# Editing a minibinder against Rhodococcus YloU

The target was YloU, an alkaline shock family protein from Rhodococcus, or possibly one domain of it. Its binding site combined strand, loop and helix, offering aromatic and aliphatic surfaces alongside charged side chains.

Target sequence: MTLDGGTSNGGTSHREAPVRTDRTPADLVDDVASTVLSISGIAGLHGGEFGEIATYLPGRRVAGIRLGGPAGCEIHVIALYPADLPALGEAVRRYVEPIVDGPVRVVFQDIRHPLADQVSAEKQVPS

Starting binder, 76 residues: PSEEEIEKLVEELNKQYNELERKEESGSITEEEILEAFAEIRKTFKKLFKEAKKLGGSDEEIEAERDGKFYVYRVQ

Predicted structure:
């Protein structure tokens, strides 16, 4: 999923990718989120049990990513069964480290089965 | 005791994980059975996460072992 362009302005941005060394925190975390969500085996970002894990931006926040913590960039994810979690964690670190120029810690908060995503909530009383 | 419990949970989780994967690949398991088995996997995973967090303090994560399919929660 890479198409969340945000705005439908008429002029499609003229350099949608600014120079990486000049990135704002918002551009950085959006790039990280998009990258993580594009990795096969990632079902989503996870904001922690109480929503406490996020990057806060003007007017919004990005759940599941904490920039500048004690261990650098922390990324909390939901894995899609039956992904190989060691390999998936390594993939996340490999793709994100160049973006943040620093250490990346990956936390698997939860796992999800593809069938659970496909089973309609209409057929089941919510648990 | 908690460290031993974590090791046992990791072993159990890996066993459950591999067993369901094998059954799904063989095609011998129904959708309902898959979801039931997965519910047990997720329950074990959540217990592992909770117990590992108790051992490690405030900045902990589950990391995968070398040969396992799950990250073991560790103190950083």
């Amino acid at each position: 999923m890479t198409l969340d362009g945000g705005t439908s302005n008429g002029g499609t941005s003229h350099r949608e990718a600014p120079v990486r060394t000049d990135r704002t925190p918002a551009d950085l975390v959006d790039d990280v989120a998009s990258t993580v969500l594009s990795i096969s085996g990632i079902a989503g970002l996870h904001g922690g049990e109480f929503g406490e894990i996020a990057t806060y931006l003007p007017g919004r926040r990005v759940a599941g990513i904490r920039l500048g913590g004690p261990a650098g960039c922390e990324i909390h994810v939901i894995a899609l069964y039956p992904a190989d979690l060691p390999a998936l964690g390594e993939a996340v670190r490999r793709y994100v480290e160049p973006i943040v120029d620093g250490p990346v810690r990956v936390v698997f908060q939860d796992i999800r089965h593809p069938l659970a995503d496909q089973v309609s909530a209409e057929k089941q009383v919510p648990s | 005791p908690s460290e031993e419990e974590i090791e046992k949970l990791v072993e159990e989780l890996n066993k459950q994980y591999n067993e369901l994967e094998r059954k799904e690949e063989s095609g011998s398991i129904t959708e309902e059975e898959i979801l039931e088995a997965f519910a047990e996997i997720r329950k074990t995973f959540k217990k592992l996460f909770k117990e590992a967090k108790k051992l490690g303090g405030s900045d902990e994560e589950i990391e995968a072992e070398r040969d396992g399919k799950f990250y073991v929660y560790r103190v950083q």

The site ran from target Val107 to His113, mostly in strand, and also took in Tyr81 on a loop and the helical residues Leu85, Pro86, Leu115 and Ala116. All structures and binding effects described here came from computer prediction, not from laboratory experiments. Each trial edited the binder and was compared with the baseline, the best design up to that point.

## 1. Lys69→Phe

Lys69, in a binder loop, made a backbone-to-backbone hydrogen bond with target Leu85. Predicted binding was unchanged, and the baseline stayed. In a shifted pose, the new ring lay against target Leu85 and Pro86, while binder Tyr71 lost contact with Pro86. The gains and losses may have cancelled.

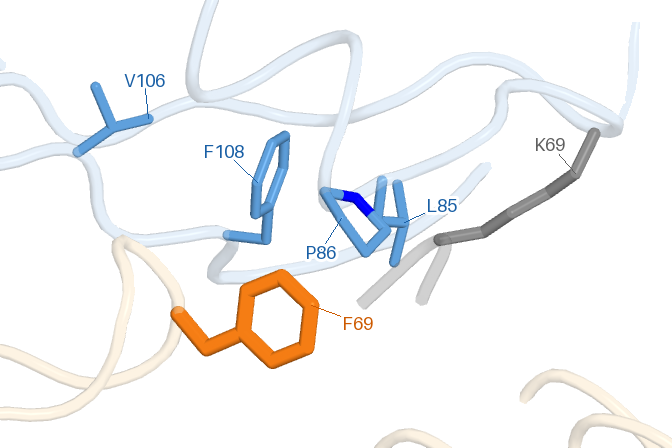
Lys69→Phe near target Leu85 and Pro86, with the old side chain gray, the new one orange and target residues blue. In every panel, a dashed line is a polar contact in that particular model; some don't hold up in repeat predictions, and the text doesn't count them.

## 2. Arg42→Ala

On the binder's second helix, Arg42 formed a salt bridge with target Asp110. The edit sharply reduced predicted binding. Alanine only grazed target Asp110 and Ile111, and binder Tyr17 lost its hydrogen bond to target Pro82. A methyl group has neither arginine's reach nor its charge, so the missing salt bridge was the likely cause.

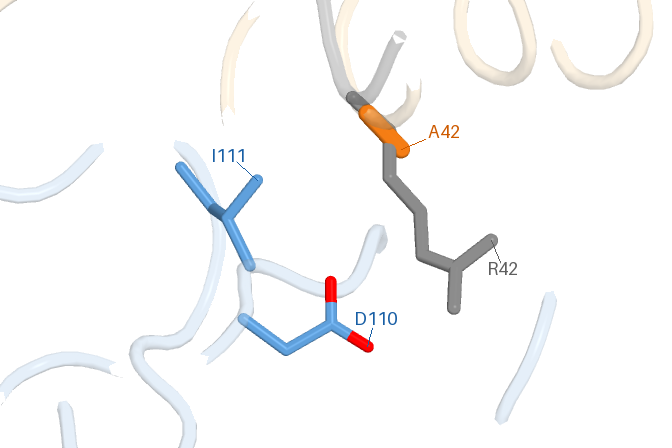
Arg42→Ala beside target Asp110 and Ile111.

## 3. Glu65→Asn

Glu65, on the third helix, had no lasting contact with the target. Predicted binding held level. Asparagine made no stable contact either, suggesting that the charge here mattered little to the interface.

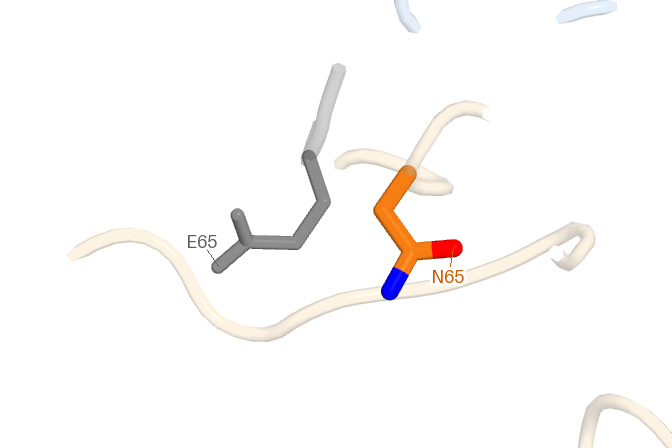
Glu65→Asn, with no target residue near enough to draw.

## 4. Phe45→Trp and Glu61→Arg

Phe45, on the second helix, covered target Phe108, Gln109, Asp110 and Ile111. Glu61, on the third, rested against target Arg105 and hydrogen-bonded to the backbone of target Val106. Together the edits reduced predicted binding.

Tryptophan kept the old contacts and added target Leu85. Arginine still touched target Arg105 but lost the hydrogen bond. An oversized ring or the meeting of two positive charges could have been responsible, and the trial could not separate them.

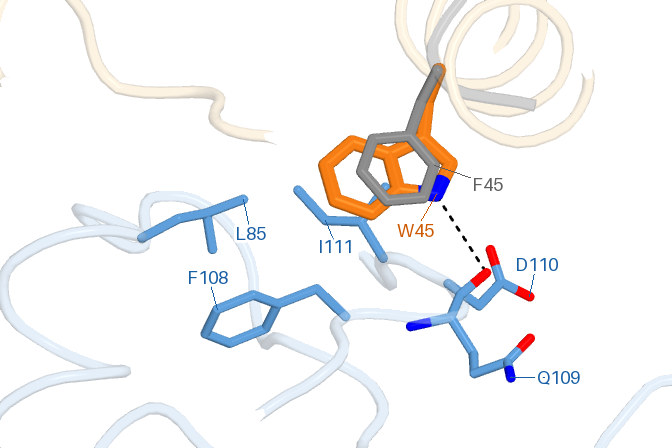
Phe45→Trp among target Leu85, Phe108, Gln109, Asp110 and Ile111.

## 5. Leu20→Ile

Leu20, on the first helix, leaned against target Tyr81. Predicted binding fell steeply. Isoleucine hardly reached that ring, and binder Tyr17 lost its hydrogen bonds to the backbone of target Pro82 and Ala83. Isoleucine has the same atoms as leucine but branches closer to the backbone, so shape apparently mattered beyond hydrophobicity.

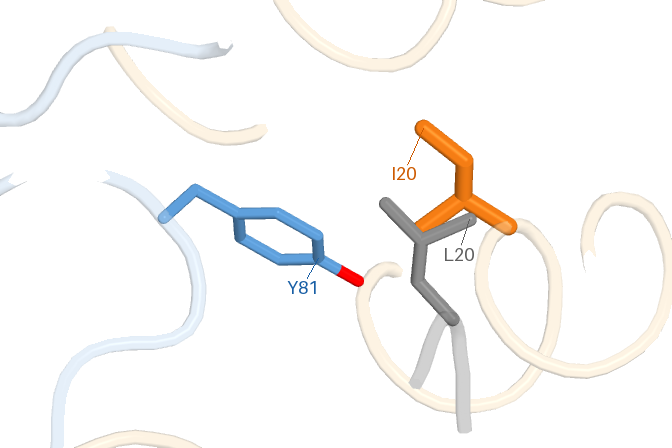
Leu20→Ile next to target Tyr81.

## 6. Gly68→Tyr

Gly68, on the third helix, just brushed target Pro86. The edit made no appreciable difference to predicted binding. Tyrosine found no steady partner, the pose moved, and binder Phe70 and Tyr71 came away from target Leu85 and Pro86, respectively. Those loop contacts seemed dispensable.

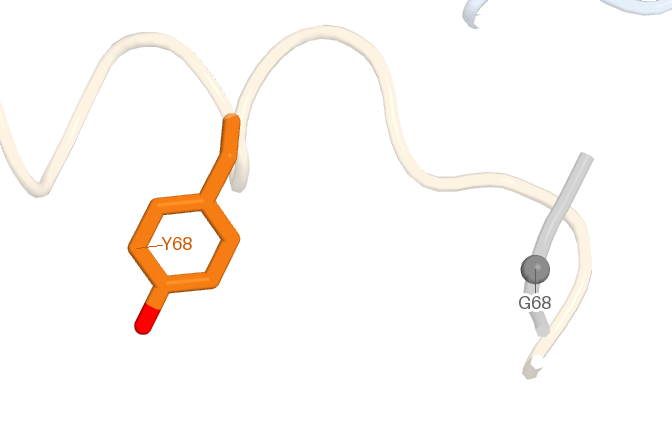
Gly68→Tyr, with no target residue within drawing range.

## 7. Tyr71→Asp and Gln76→Leu

The loop residue Tyr71 touched target Pro86 and Phe108 and hydrogen-bonded to target Arg93, while the terminal Gln76 had no regular partner. Predicted binding came out about the same. In the altered pose, aspartate made no lasting contact and leucine met target Leu85. Either Tyr71 had contributed little or the new hydrophobic contact made up for it.

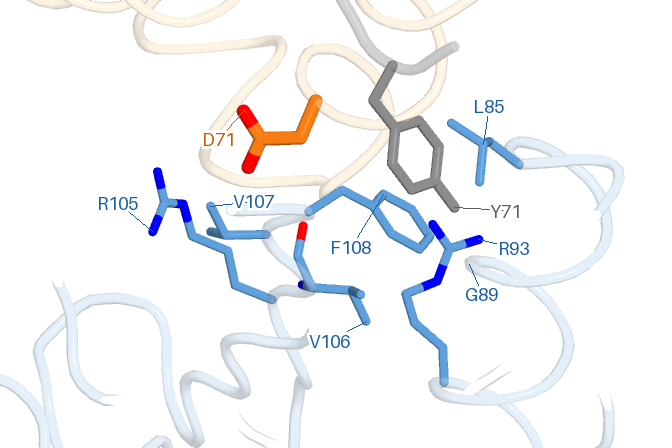
Tyr71→Asp, with target residues including Leu85, Arg93 and Phe108.

## 8. Phe45→Asn and Ile62→Arg

Phe45 lay across target residues 108 to 111, whereas Ile62, on the third helix, had no stable target contact. The pair greatly reduced predicted binding.

Asparagine only skimmed target Gln109 and Asp110, and arginine found no partner. As the pose shifted, binder Tyr17 lost its hold on target Pro82 and binder Glu24 settled against target Tyr81. Losing the broad aromatic surface was a plausible cause, though the arginine might also have disturbed the binder's fold.

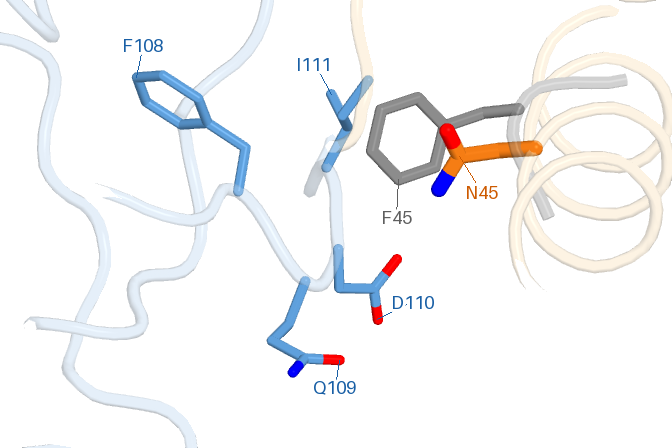
Phe45→Asn facing target Phe108, Gln109, Asp110 and Ile111.

## 9. Tyr17→Phe

Tyr17, on the first helix, packed against target Tyr81 and Pro82. Its own backbone hydrogen-bonded to Tyr81, and it also bonded to the backbone of target Pro82 and Ala83. Predicted binding was much reduced.

Phenylalanine touched target Tyr81 and Ile111 in a changed pose, with none of those hydrogen bonds, and binder Tyr71 left target Pro86. Since only a hydroxyl had been removed, the position appeared to favor a side chain capable of hydrogen bonding.

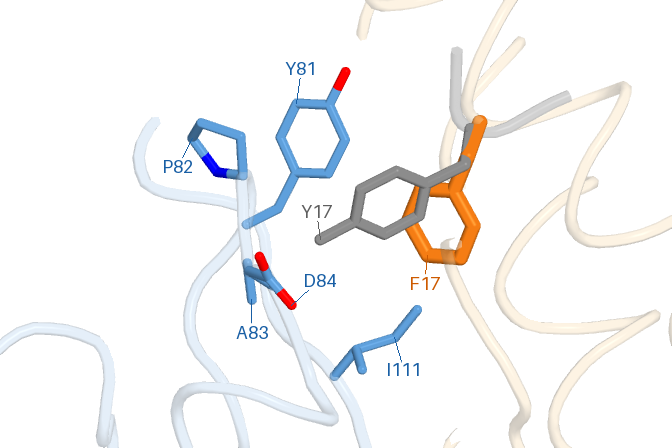
Tyr17→Phe near target Tyr81, Pro82, Ala83 and Ile111.

## 10. Phe45→Val

This time Phe45, which spanned target Phe108 through Ile111, was edited alone. The result was reduced predicted binding. Valine retained only target Ile111. The pose adjusted, bringing binder Arg42 onto target Ile111 and binder Phe49 onto target Phe108, while binder Tyr17 lost its bond to target Pro82. Valine was probably too short to cover the strand as a ring could.

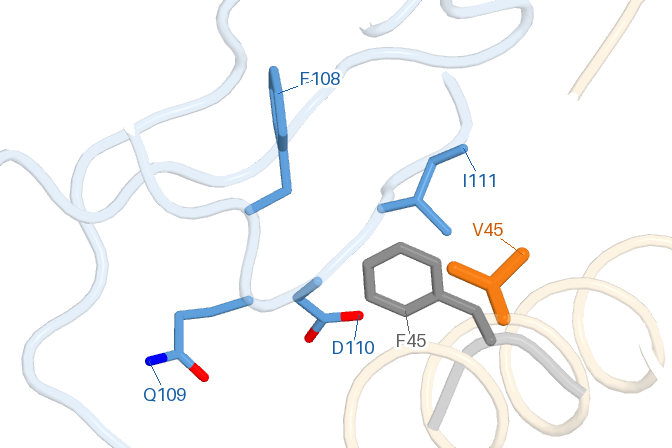
Phe45→Val opposite target Phe108, Gln109, Asp110 and Ile111.

## 11. Lys69→Phe and Tyr71→Thr

Lys69 shared a backbone hydrogen bond with target Leu85, and Tyr71 contacted target Pro86, Arg93 and Phe108. Predicted binding was essentially unaffected.

Neither replacement held a contact. In the shifted pose, binder Tyr73 and Arg74 took up target Leu85 and Pro86, respectively, while binder Phe70 left Leu85 and binder Tyr17 lost its bond to target Pro82. The binder's tail seemed able to settle in several comparable ways.

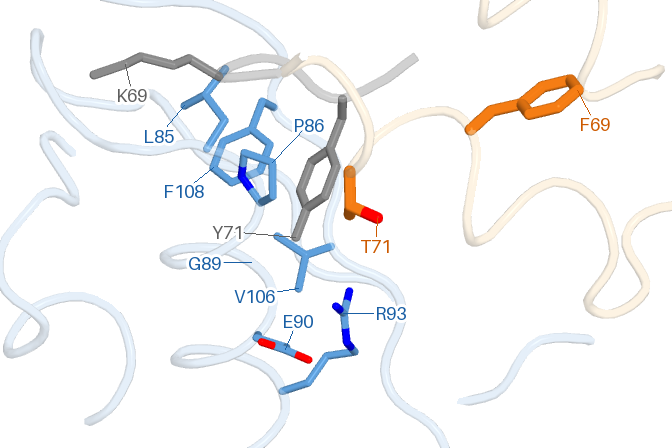
Tyr71→Thr and Lys69→Phe, with target residues including Leu85, Pro86, Arg93 and Phe108.

## 12. Asp59→Glu and Tyr71→Thr

Asp59, in a loop, had a glancing contact with target Arg105, and Tyr71 met target Pro86, Arg93 and Phe108. These edits left predicted binding where it was. Neither new residue engaged the target steadily, the pose moved, and binder Tyr17 lost its bond to target Pro82. With no new contact to compensate, both Tyr71 and that bond looked expendable.

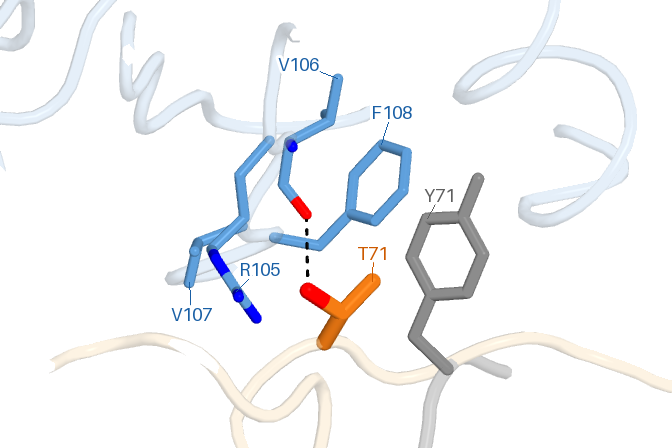
Tyr71→Thr, shown with target Arg105, Val106, Val107 and Phe108.

## 13. Phe38→Leu

Phe38, on the second helix, sat among target Tyr81, Ile111, Arg112 and His113. Predicted binding dropped heavily. The complex could not be modelled with confidence, so no new contacts could be assigned. Leucine probably lacked the broad, flat face needed to bridge those residues.

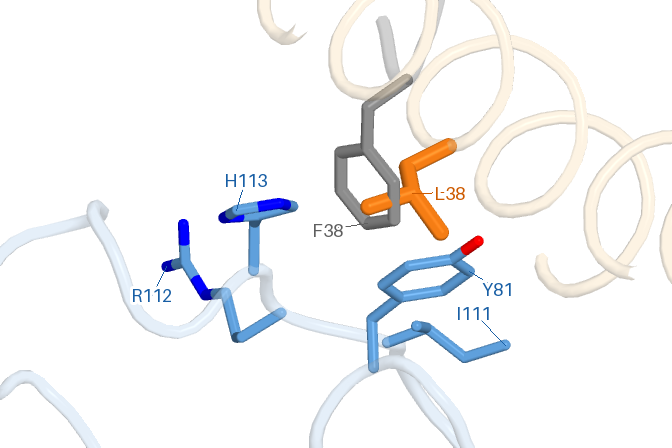
Phe38→Leu with target Tyr81, Ile111, Arg112 and His113.

## 14. Phe49→Leu and Gln76→Glu

Phe49, on the second helix, rested on target Val107 and Gln109, while Gln76 had no consistent contact. No clear change in predicted binding followed. Leucine kept only target Gln109, glutamate found no partner, and binder Tyr71 picked up target Leu85. This end of the helix apparently tolerated a smaller hydrophobic residue.

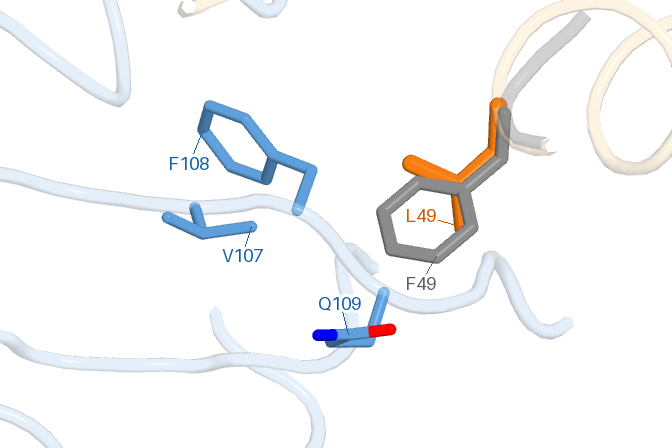
Phe49→Leu beside target Val107, Phe108 and Gln109.

## 15. Val10→Ala and Tyr17→Asn

Both positions lay on the first helix. Val10 had no steady target contact, while Tyr17 packed and hydrogen-bonded along target Tyr81, Pro82 and Ala83. Predicted binding improved, and this design became the baseline, carrying both edits forward.

Alanine made no lasting contact. Asparagine touched and hydrogen-bonded to target Tyr81, giving up the other two partners. In the new pose, binder Leu35, Ile41 and Arg42 gained target His113, Tyr81 and Ile111, respectively, while binder Phe45 lost target Gln109.

A compact polar residue may have let the second helix settle closer while supplying the side-chain hydrogen bonding that phenylalanine could not. Neither edit was tested alone, however, so the credit belonged to the pair.

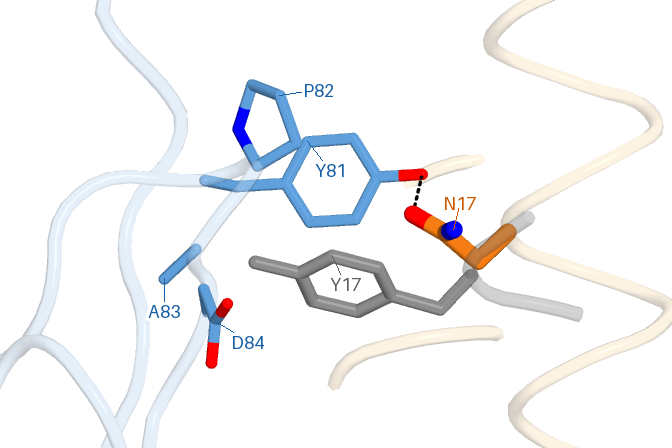
Tyr17→Asn near target Tyr81, Pro82, Ala83 and Asp84.

## 16. Phe38→Val

In the new baseline, Phe38 still touched target Tyr81, Ile111, Arg112 and His113. The edit brought a large reduction in predicted binding. As with leucine, no reliable binding arrangement emerged. Two aliphatic replacements with the same result suggested that this spot needed the size or flatness of an aromatic ring.

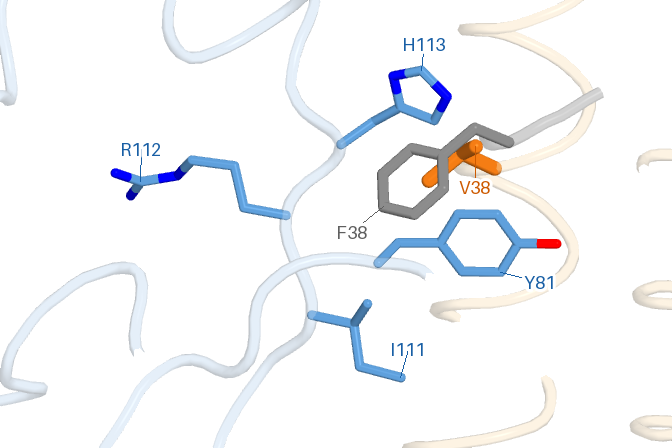
Phe38→Val with target Tyr81, Ile111, Arg112 and His113.

## 17. Phe45→Tyr

Phe45 now lay against target Phe108, Asp110 and Ile111. The edit improved predicted binding and was carried into the baseline.

With a shift in pose, tyrosine packed against target Leu85, Asp110 and Ile111 and hydrogen-bonded to the backbone of target Phe108. It probably helped by keeping the ring that valine and asparagine lacked while adding a hydroxyl that could reach the strand. Tryptophan had also reached Leu85, but without that bond, and in a different design.

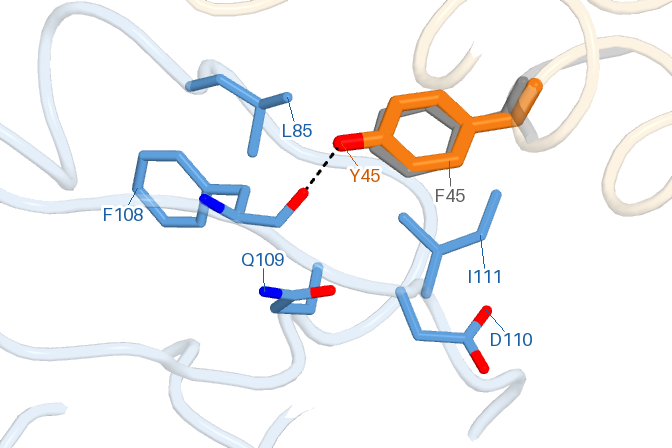
Phe45→Tyr among target Leu85, Phe108, Asp110 and Ile111.

## 18. Glu60→Gln

Glu60, on the third helix, had no persistent target contact. Predicted binding was unchanged. The pose shifted, but glutamine likewise found no partner, so this charge seemed unimportant.

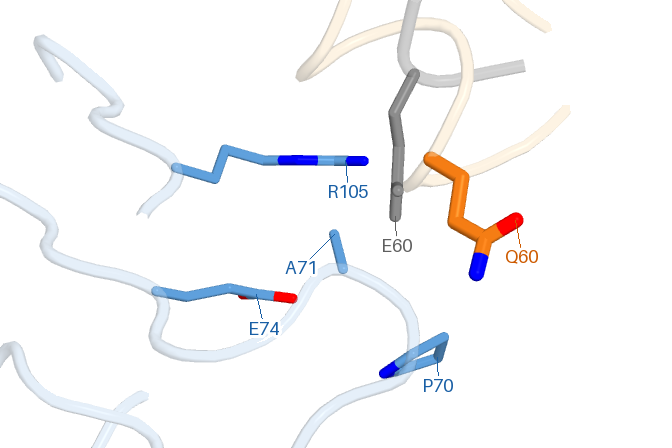
Glu60→Gln, shown with target Pro70, Ala71, Glu74 and Arg105.

## What this target wants from a binder

The best design came from trial 17 and carried Val10→Ala, Tyr17→Asn and Phe45→Tyr. Its predicted binding was improved over the start, and its interface was modelled with confidence.

Final sequence: PSEEEIEKLAEELNKQNNELERKEESGSITEEEILEAFAEIRKTYKKLFKEAKKLGGSDEEIEAERDGKFYVYRVQ

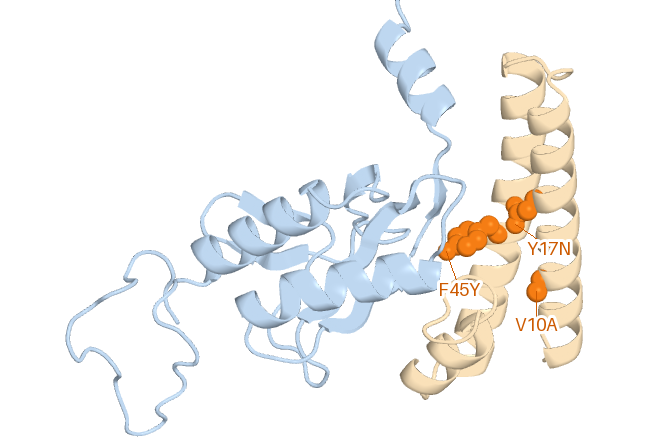
The final complex, with the target pale blue, the binder pale orange and the side chains that differ from the start as orange spheres.

The predictions favored an interface carried mainly by the binder's second helix. They preferred phenylalanine at 38 between target Tyr81 and residues 111 to 113, arginine at 42 opposite target Asp110, and tyrosine at 45 bonding to the backbone of target Phe108. On the first helix, they favored leucine at 20 and a hydrogen-bonding side chain at 17, both against target Tyr81, with Asn17 alongside Ala10 the best combination tried.

Binder Glu31, Ile34 and Leu35 covered target Leu115 and its surroundings, and binder Ile41 and Lys46 met target Tyr81 and Asp110, respectively, but none was tested. Position 49 accepted leucine, and edits to the third helix and tail brought no predicted gain.

The predictions argued against smaller aliphatic residues at 38 or 45, alanine at 42, isoleucine at 20 and phenylalanine at 17. At these positions, even a conservative-looking edit could be costly if it lost the shape or polar group that suited the target.